Interviewer: The target is a response regulator receiver domain-containing protein from Dinghuibacter.

Target sequence: MKKVLVIDDEVDFCLLMKQFLQRKGYAVEIAHTLAEGLDKLQEYHPDLVFLDNNLPDGTGWEMAFSLMRLHPKLKINLISAFKNLMTPVDSQQVRVLEKPVSFSALEAYLY

Starting minibinder: PLKSIIRRAFRVNGLDPQDERDLLGLADLARSEGSRAWTRAILKQLLAWAEASGVDTDEAKEVIAEIRRLIPQN

The two are predicted to dock like this:
Amino acid sequence: MKKVLVIDDEVDFCLLMKQFLQRKGYAVEIAHTLAEGLDKLQEYHPDLVFLDNNLPDGTGWEMAFSLMRLHPKLKINLISAFKNLMTPVDSQQVRVLEKPVSFSALEAYLY
Amino acid sequence: PLKSIIRRAFRVNGLDPQDERDLLGLADLARSEGSRAWTRAILKQLLAWAEASGVDTDEAKEVIAEIRRLIPQN
Repeated sequence: MKKVLVIDDEVDFCLLMKQFLQRKGYAVEIAHTLAEGLDKLQEYHPDLVFLDNNLPDGTGWEMAFSLMRLHPKLKINLISAFKNLMTPVDSQQVRVLEKPVSFSALEAYLY
Repeated sequence: PLKSIIRRAFRVNGLDPQDERDLLGLADLARSEGSRAWTRAILKQLLAWAEASGVDTDEAKEVIAEIRRLIPQN
């Protein structure tokens, strides 16, 4: 079973994401801060992270750069309200999803 | 009324039918669990998609207003 970690401080969105992903057959963990996300990433060993760019303790963009270096097989979906010049261009590891997130777009990045 | 507003919002705003099917499935779960948090999450997502659609007809505005009225406050 593929494992997903969702790092986003909006509780309602996390609830919805968790249920949607579980219905698609994924194991799902939630974190509401970058710090909590990092702890769970080390314990849960997810195959995929959905990472909001705006978090209480920093930006997802900066965490994504660290994760690319430290976890080369991890797939990272960075969620942003804006396409912006600070996000990486599409790579094999990092993709950017613009808000509001479409379930059909999200599903394309689950493999 | 949750599924009804979902269907109307998707039709009026021309949203992706696959997203409609997924959201209706989540709405069925919300009804079976009786959860206000699930209902709030679904309606907030529906609102976000409707607002982002860019459709500005009177009917689309009515739909957005109705979604806002249905969102539980707690």

Designer: Every structure and outcome here is a computed prediction, untested by experiment.

Interviewer: The first mutant is Q18Y/D22N/G25E, in binder helix 2. Gln18 grazes target Lys24 and Ser104, and Gly25 grazes target Arg23. Asp22 lies against target Phe20 and Phe103, pairing with Lys24 but sitting near Glu107.

Designer: It is predicted to bind better and becomes the reference. Tyr18 rests on target Phe103 and Ser104 and hydrogen-bonds to Lys24 and Glu107, while Glu25 forms a salt bridge with Arg23. Asn22 keeps the aromatic contacts, giving up the salt bridge but probably easing repulsion from Glu107. Any of these could contribute.

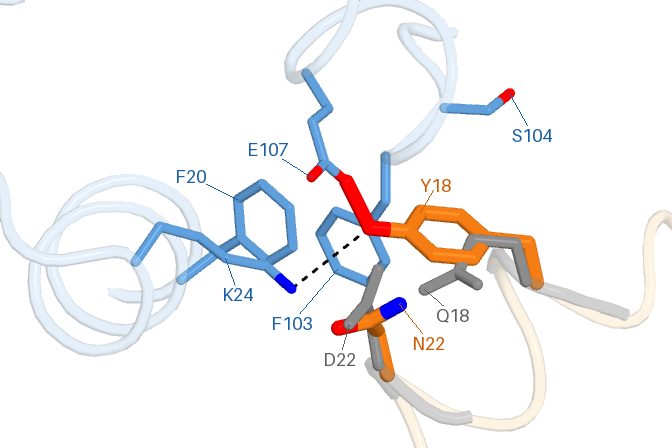
Q18Y and D22N beside target Phe20, Lys24, Phe103, Ser104 and Glu107, with old side chains gray, new ones orange and target residues blue. Each close-up shows one of several predicted models, with close polar atoms joined by dashes; the discussion ignores those that don't recur across predictions.

Interviewer: What about L29F/R40K? Leu29, in helix 2, touches target Gln19, and Arg40, in helix 3, forms a salt bridge with target Asp12.

Designer: This scores below the reference. Phe29 still meets Gln19, but Lys40 hardly reaches Asp12. Lysine is shorter and lacks arginine's broad charged tip, which may explain the loss.

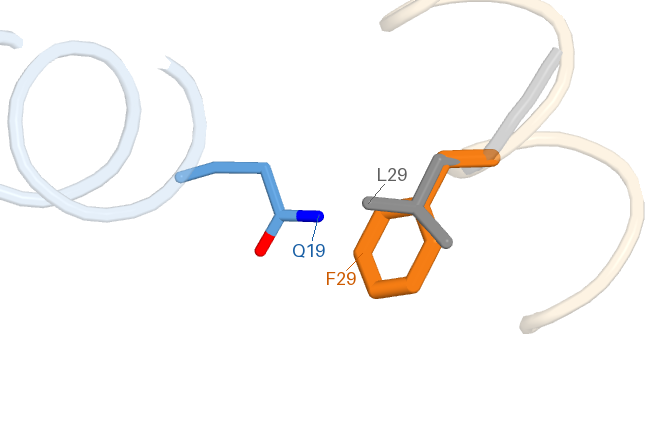
L29F beside target Gln19.

Interviewer: Y18L/L29V changes that same leucine, plus the tyrosine contacting target Lys24, Phe103, Ser104 and Glu107.

Designer: The pair is predicted to be deleterious. Val29 retains Gln19, but Leu18 keeps only Ser104, and binder Leu23 loses target Phe103. Leucine has neither ring nor hydroxyl, so it plausibly fits this partly polar patch less well.

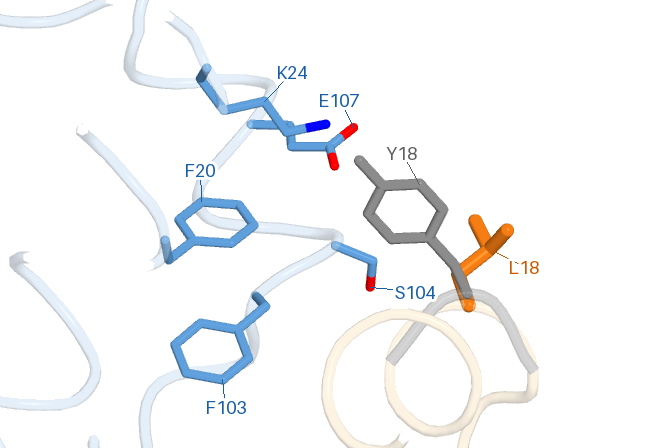
Y18L beside target Phe20, Lys24, Phe103, Ser104 and Glu107.

Interviewer: And R40E/A41Q? Both original residues sit against target Asp12.

Designer: It is predicted to bind far worse, and the model cannot place it reliably. Glu40 would put acid against acid, and Gln41 may crowd a space that accommodates alanine.

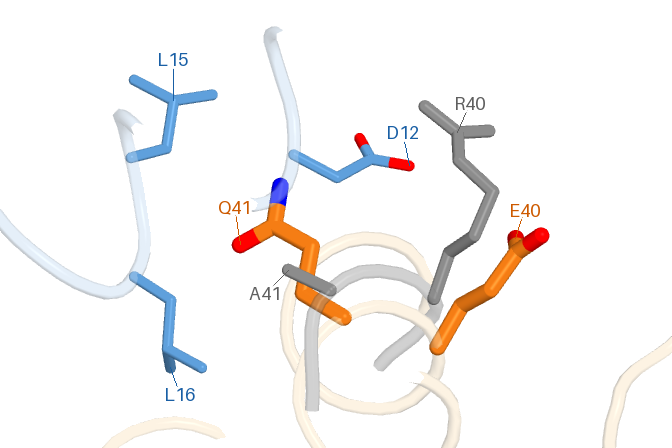
R40E and A41Q beside target Asp12, Leu15 and Leu16.

Interviewer: Take E25Y/L26V/K44Y. Glu25 pairs with target Arg23, Leu26 nestles against target Leu16, Gln19 and Phe103, and Lys44, in helix 3, pairs with target Glu10 and Asp12.

Designer: By the model, it is much less likely to bind, with no dependable pose. The tyrosines remove complementary charges and valine shortens a hydrophobic side chain, but these effects cannot be separated.

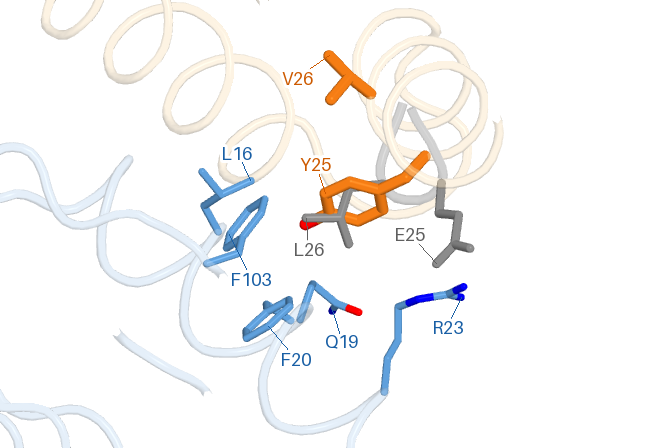
E25Y and L26V, overlaid on the reference pose, with target Leu16, Gln19, Phe20, Arg23 and Phe103.

Interviewer: How does A37S/K44R fare? Ala37 only brushes target Asp12 and Leu15, while Lys44 has those salt bridges.

Designer: It is predicted to be neutral, so the reference stays. Ser37 remains peripheral, and Arg44 pairs with Asp12 though not Glu10. Keeping a positive charge there seems sufficient.

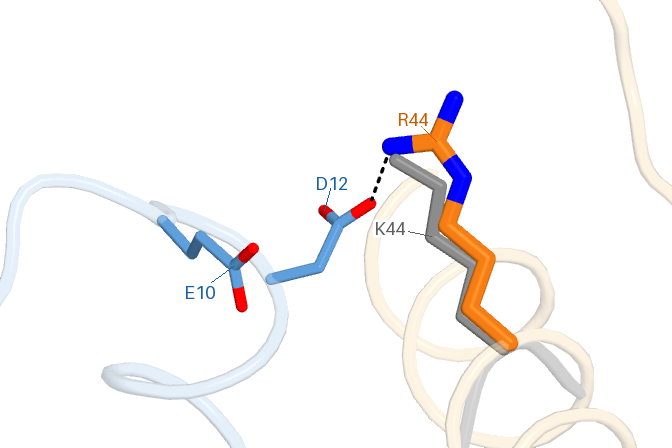
K44R beside target Glu10 and Asp12.

Interviewer: In L23E/L29H/A41F, the outgoing residues touch target Phe103, Gln19 and Asp12, respectively.

Designer: That mutant scores far below the reference and has no trustworthy placement. Glu23 would bring charge against an aromatic face, and Phe41 may be too bulky. His29's part is unknown.

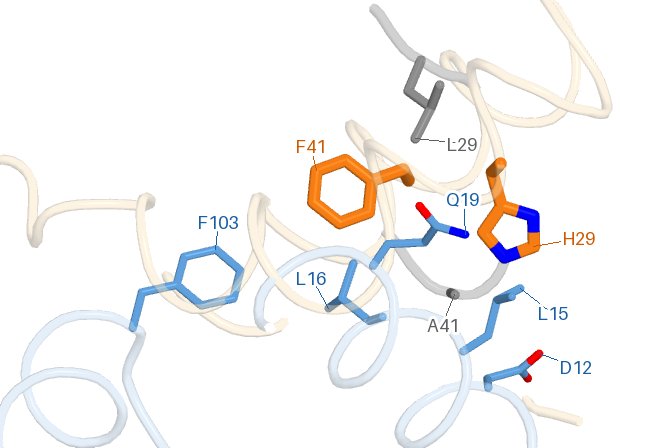
L29H and A41F, overlaid on the reference pose, with target Asp12, Leu15, Leu16, Gln19 and Phe103.

Interviewer: Consider D19K/N22E/L23F, all in helix 2. Asp19 touches target Ser102 and hydrogen-bonds to the backbone of Phe103 and Ser104. Asn22 and Leu23 also contact that Phe103, and Asn22 reaches target Phe20.

Designer: These are predicted to be strongly deleterious, leaving the binding mode uncertain. Aspartate suits the exposed backbone amides where a helix begins, as near Phe103, and lysine cannot accept those bonds. Added charge at binder position 22 and bulk at 23 could also hurt.

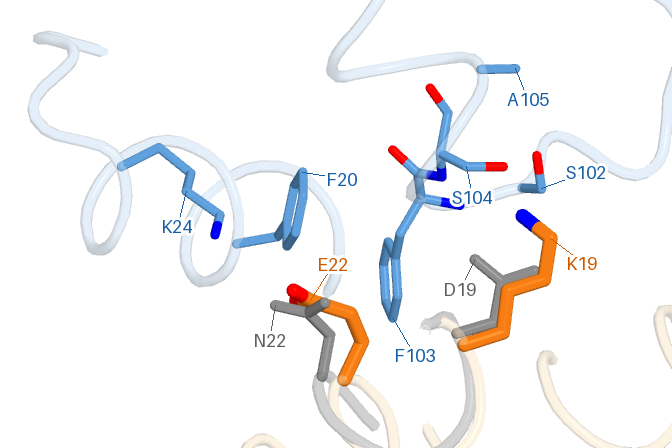
D19K and N22E, overlaid on the reference pose, with target Phe20, Lys24, Ser102, Phe103, Ser104 and Ala105.

Interviewer: What happens with N22K/I42F? Asn22 leans on target Phe20 and Phe103, and Ile42, in helix 3, skims target Leu16.

Designer: Predicted binding is worse. Phe42 gains packing against Leu16 and Lys22 keeps both aromatic contacts, but Lys22 sits near target Lys24, which loses its hydrogen bond to binder Tyr18. Charge repulsion is a likely cause.

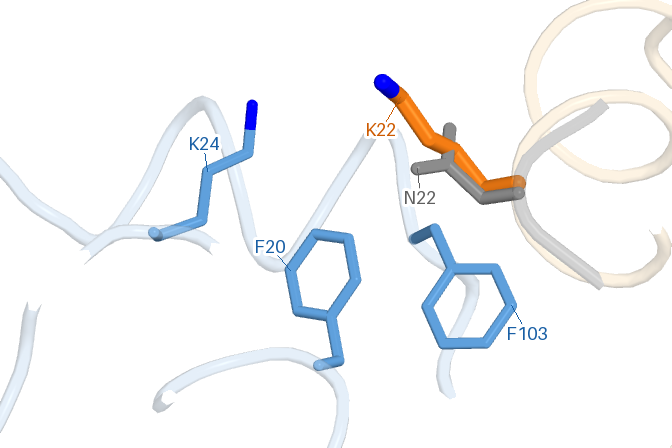
N22K beside target Phe20, Lys24 and Phe103.

Interviewer: Then L29Q/R31I, in helix 2. Leu29 touches target Gln19, and Arg31 has no consistent target contact.

Designer: This one scores above the reference and replaces it. Gln29 hydrogen-bonds to target Arg23, binder Leu26 gains contact with that arginine, and binder Asn22 bonds to target Lys24. An amide probably suits this polar edge, although Ile31, still off the interface, could help indirectly.

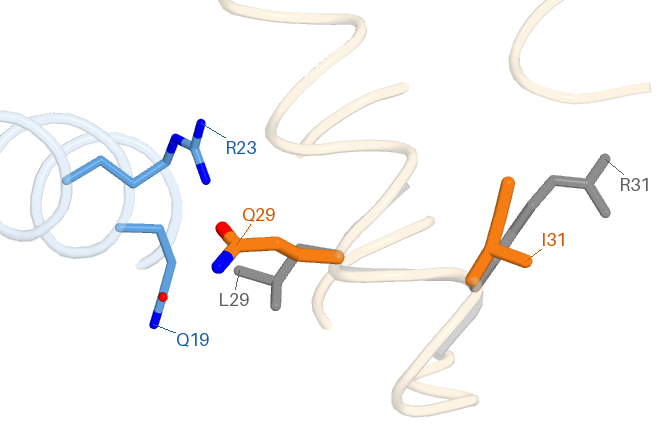
L29Q and R31I with target Gln19 and Arg23.

Interviewer: Q29K/I42L alters that glutamine, bonded to target Arg23, and the isoleucine skimming target Leu16.

Designer: The model makes it less likely to bind. Leu42 packs against Leu16, but Lys29 loses Arg23 and only grazes Gln19. A positive side chain is presumably a poor partner for arginine.

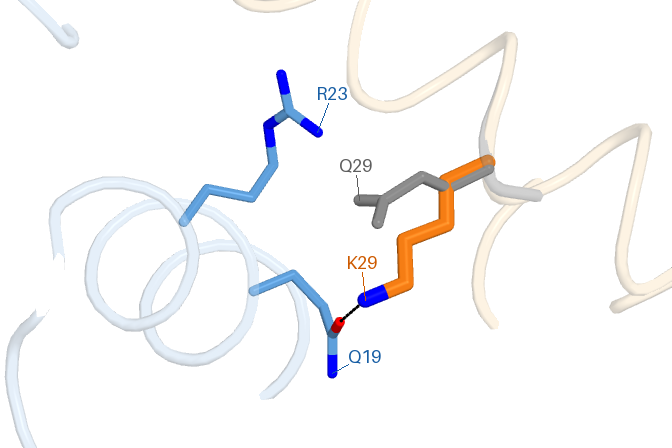
Q29K beside target Gln19 and Arg23.

Interviewer: What of Y18R/E25R? Tyr18 bonds to target Lys24 and Glu107 and covers Phe103 and Ser104, while Glu25 pairs with target Arg23.

Designer: It is predicted to bind much worse. Arg18 retains only Ser104, and Arg25 faces Arg23 with a like charge. Both the lost tyrosine contacts and the repulsion are plausible causes.

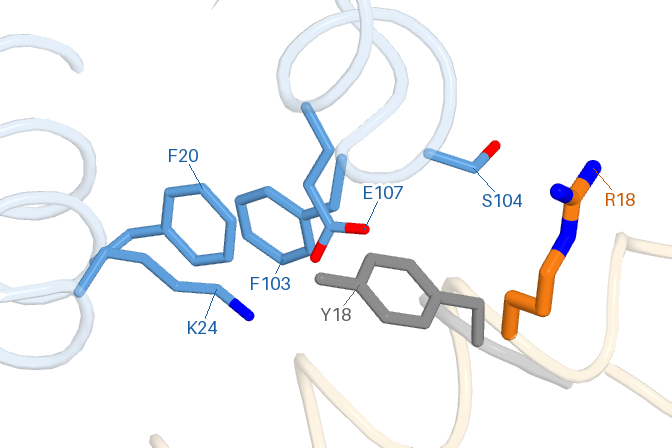
Y18R beside target Phe20, Lys24, Phe103, Ser104 and Glu107.

Interviewer: And D19F/K44R? Asp19 holds the backbone of target Phe103 and Ser104, and Lys44 pairs with target Asp12.

Designer: The score falls far below the reference, and no convincing pose emerges. K44R appeared tolerated alongside A37S, so suspicion falls on Phe19, whose ring cannot replace aspartate's hydrogen bonds.

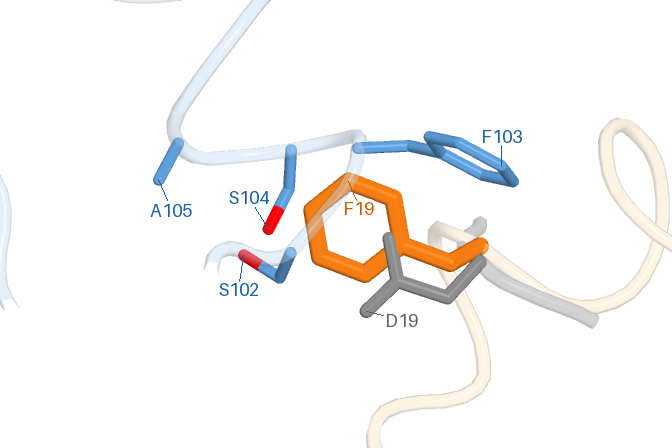
D19F, overlaid on the reference pose, with target Ser102, Phe103, Ser104 and Ala105.

Interviewer: Y18R/W38Y replaces the tyrosine bonded to target Lys24 and Glu107, along with Trp38, which lies against target Gln19 from helix 3.

Designer: It scores level with the reference, which stays. Tyr38 keeps Gln19, binder Gln29 gains a bond to that residue, and Arg18 again touches only Ser104. Tyr18 thus looks replaceable, and E25R becomes the likelier cause of the earlier drop, unless Tyr38 is compensating here.

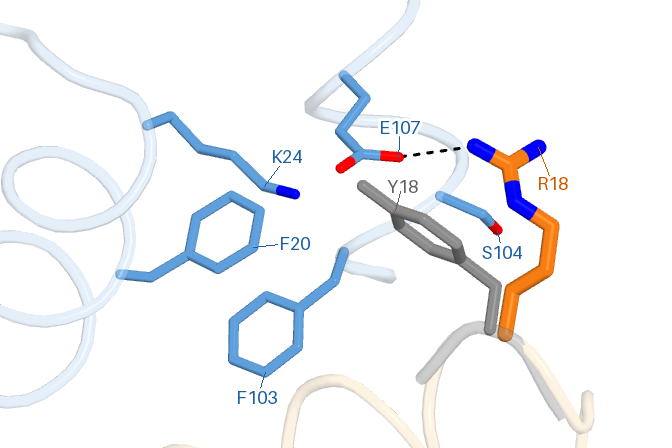
Y18R with target Phe20, Lys24, Phe103, Ser104 and Glu107.

Interviewer: How about D19L/Q29Y/R40K? The original residues engage the target's Phe103 and Ser104 backbone, Arg23 and Asp12, respectively.

Designer: The combination is predicted to be highly deleterious, without a reliable pose. Leucine approximates aspartate's shape but cannot accept its hydrogen bonds. Weakened polar contacts at the other positions may add to that.

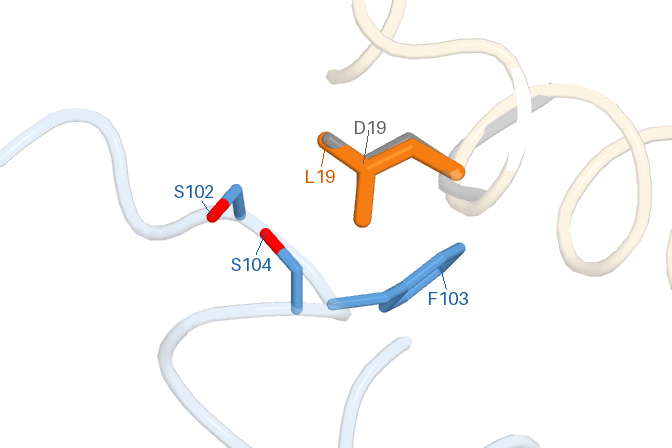
D19L, overlaid on the reference pose, with target Ser102, Phe103 and Ser104.

Interviewer: W38F/W49F changes helix 3. Trp38 touches target Gln19. Trp49 lies over target Pro100, Ser102 and Phe103 and hydrogen-bonds to the backbone of Val101, in a loop.

Designer: The pair is predicted to be beneficial and becomes the reference. Both phenylalanines keep the packing, and binder Gln29 bonds to target Gln19. The Val101 bond from position 49 disappears, as do binder Asp19's bond to Ser104 and Asn22's to Lys24. Smaller rings may fit more comfortably, but the contacts don't clearly explain the gain.

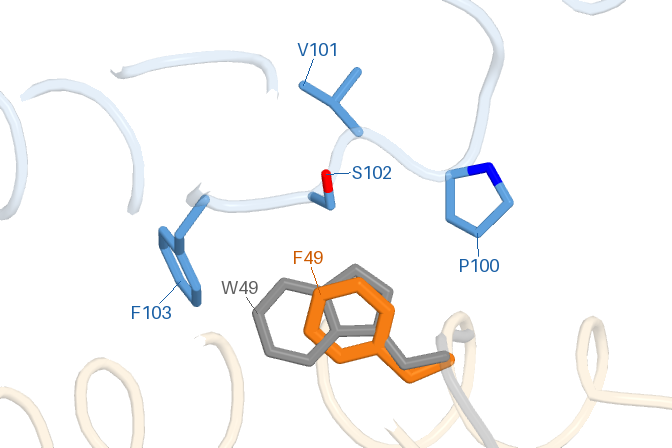
W49F beside target Pro100, Val101, Ser102 and Phe103.

Interviewer: What about D19A/L26K? Asp19 bonds to the target's Phe103 backbone, and Leu26 sits among target Gln19, Phe20, Arg23 and Phe103.

Designer: It is far less likely to bind, by the model, and its placement is uncertain. Alanine cannot make the backbone bond, and lysine would bring positive charge between aromatic rings and near Arg23. Either might be enough.

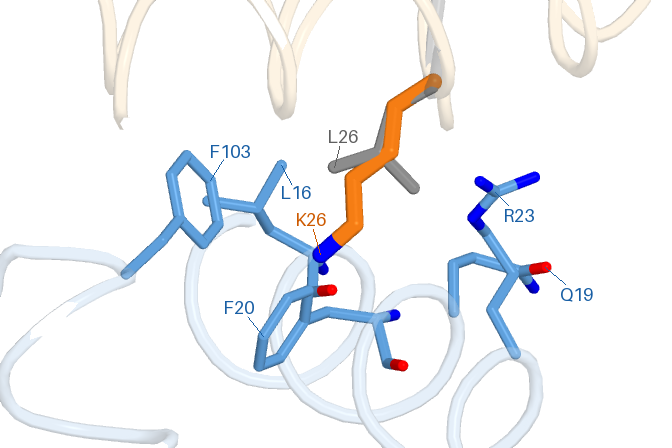
D19A/L26K's lysine substitution, overlaid on the reference pose, with target Leu16, Gln19, Phe20, Arg23 and Phe103.

Interviewer: Which design comes out best overall?

Designer: The one carrying Q18Y/D22N/G25E/L29Q/R31I/W38F/W49F. It is predicted to bind far better than the start, with a confidently modelled interface.

Its sequence: PLKSIIRRAFRVNGLDPYDERNLLELADQAISEGSRAFTRAILKQLLAFAEASGVDTDEAKEVIAEIRRLIPQN

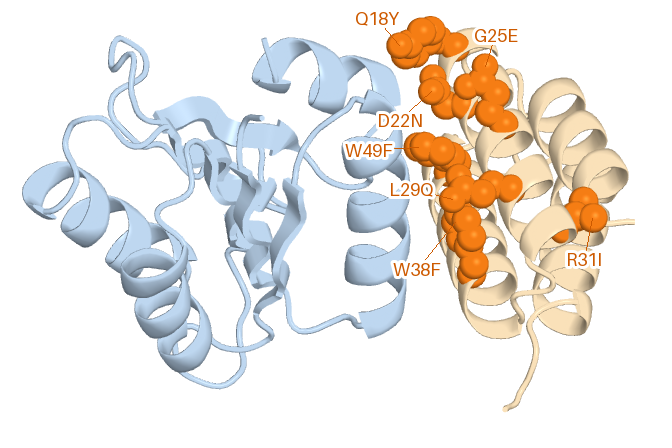
The final complex, with the target pale blue, the binder pale orange and side chains that differ from the start as orange spheres.

Interviewer: So what does this target want from a binder?

Designer: The predictions favor surrounding target Phe103 with binder Leu23, Leu26 and Phe49, while Asp19 bonds to its backbone. Every mutant replacing Asp19, Leu23, Leu26 or Ala41 loses a reliable pose, though always with other substitutions present.

Nearby, they favor neutral Asn22 and an acidic Glu25 facing target Arg23, with Gln29 available to hydrogen-bond to Arg23 or Gln19. Tyr18 reaches target Glu107 but appears less essential. On helix 3, they favor Arg40 and a positive residue at 44 against target Asp12, a small residue at 41, and phenylalanines at 38 and 49 over the tryptophan pair.

They argue against positive charge at binder positions 22, 25, 26 and 29, near target Arg23 and Lys24. They also disfavor acid at 23 or 40, bulk at 41, and giving up the aspartate at 19.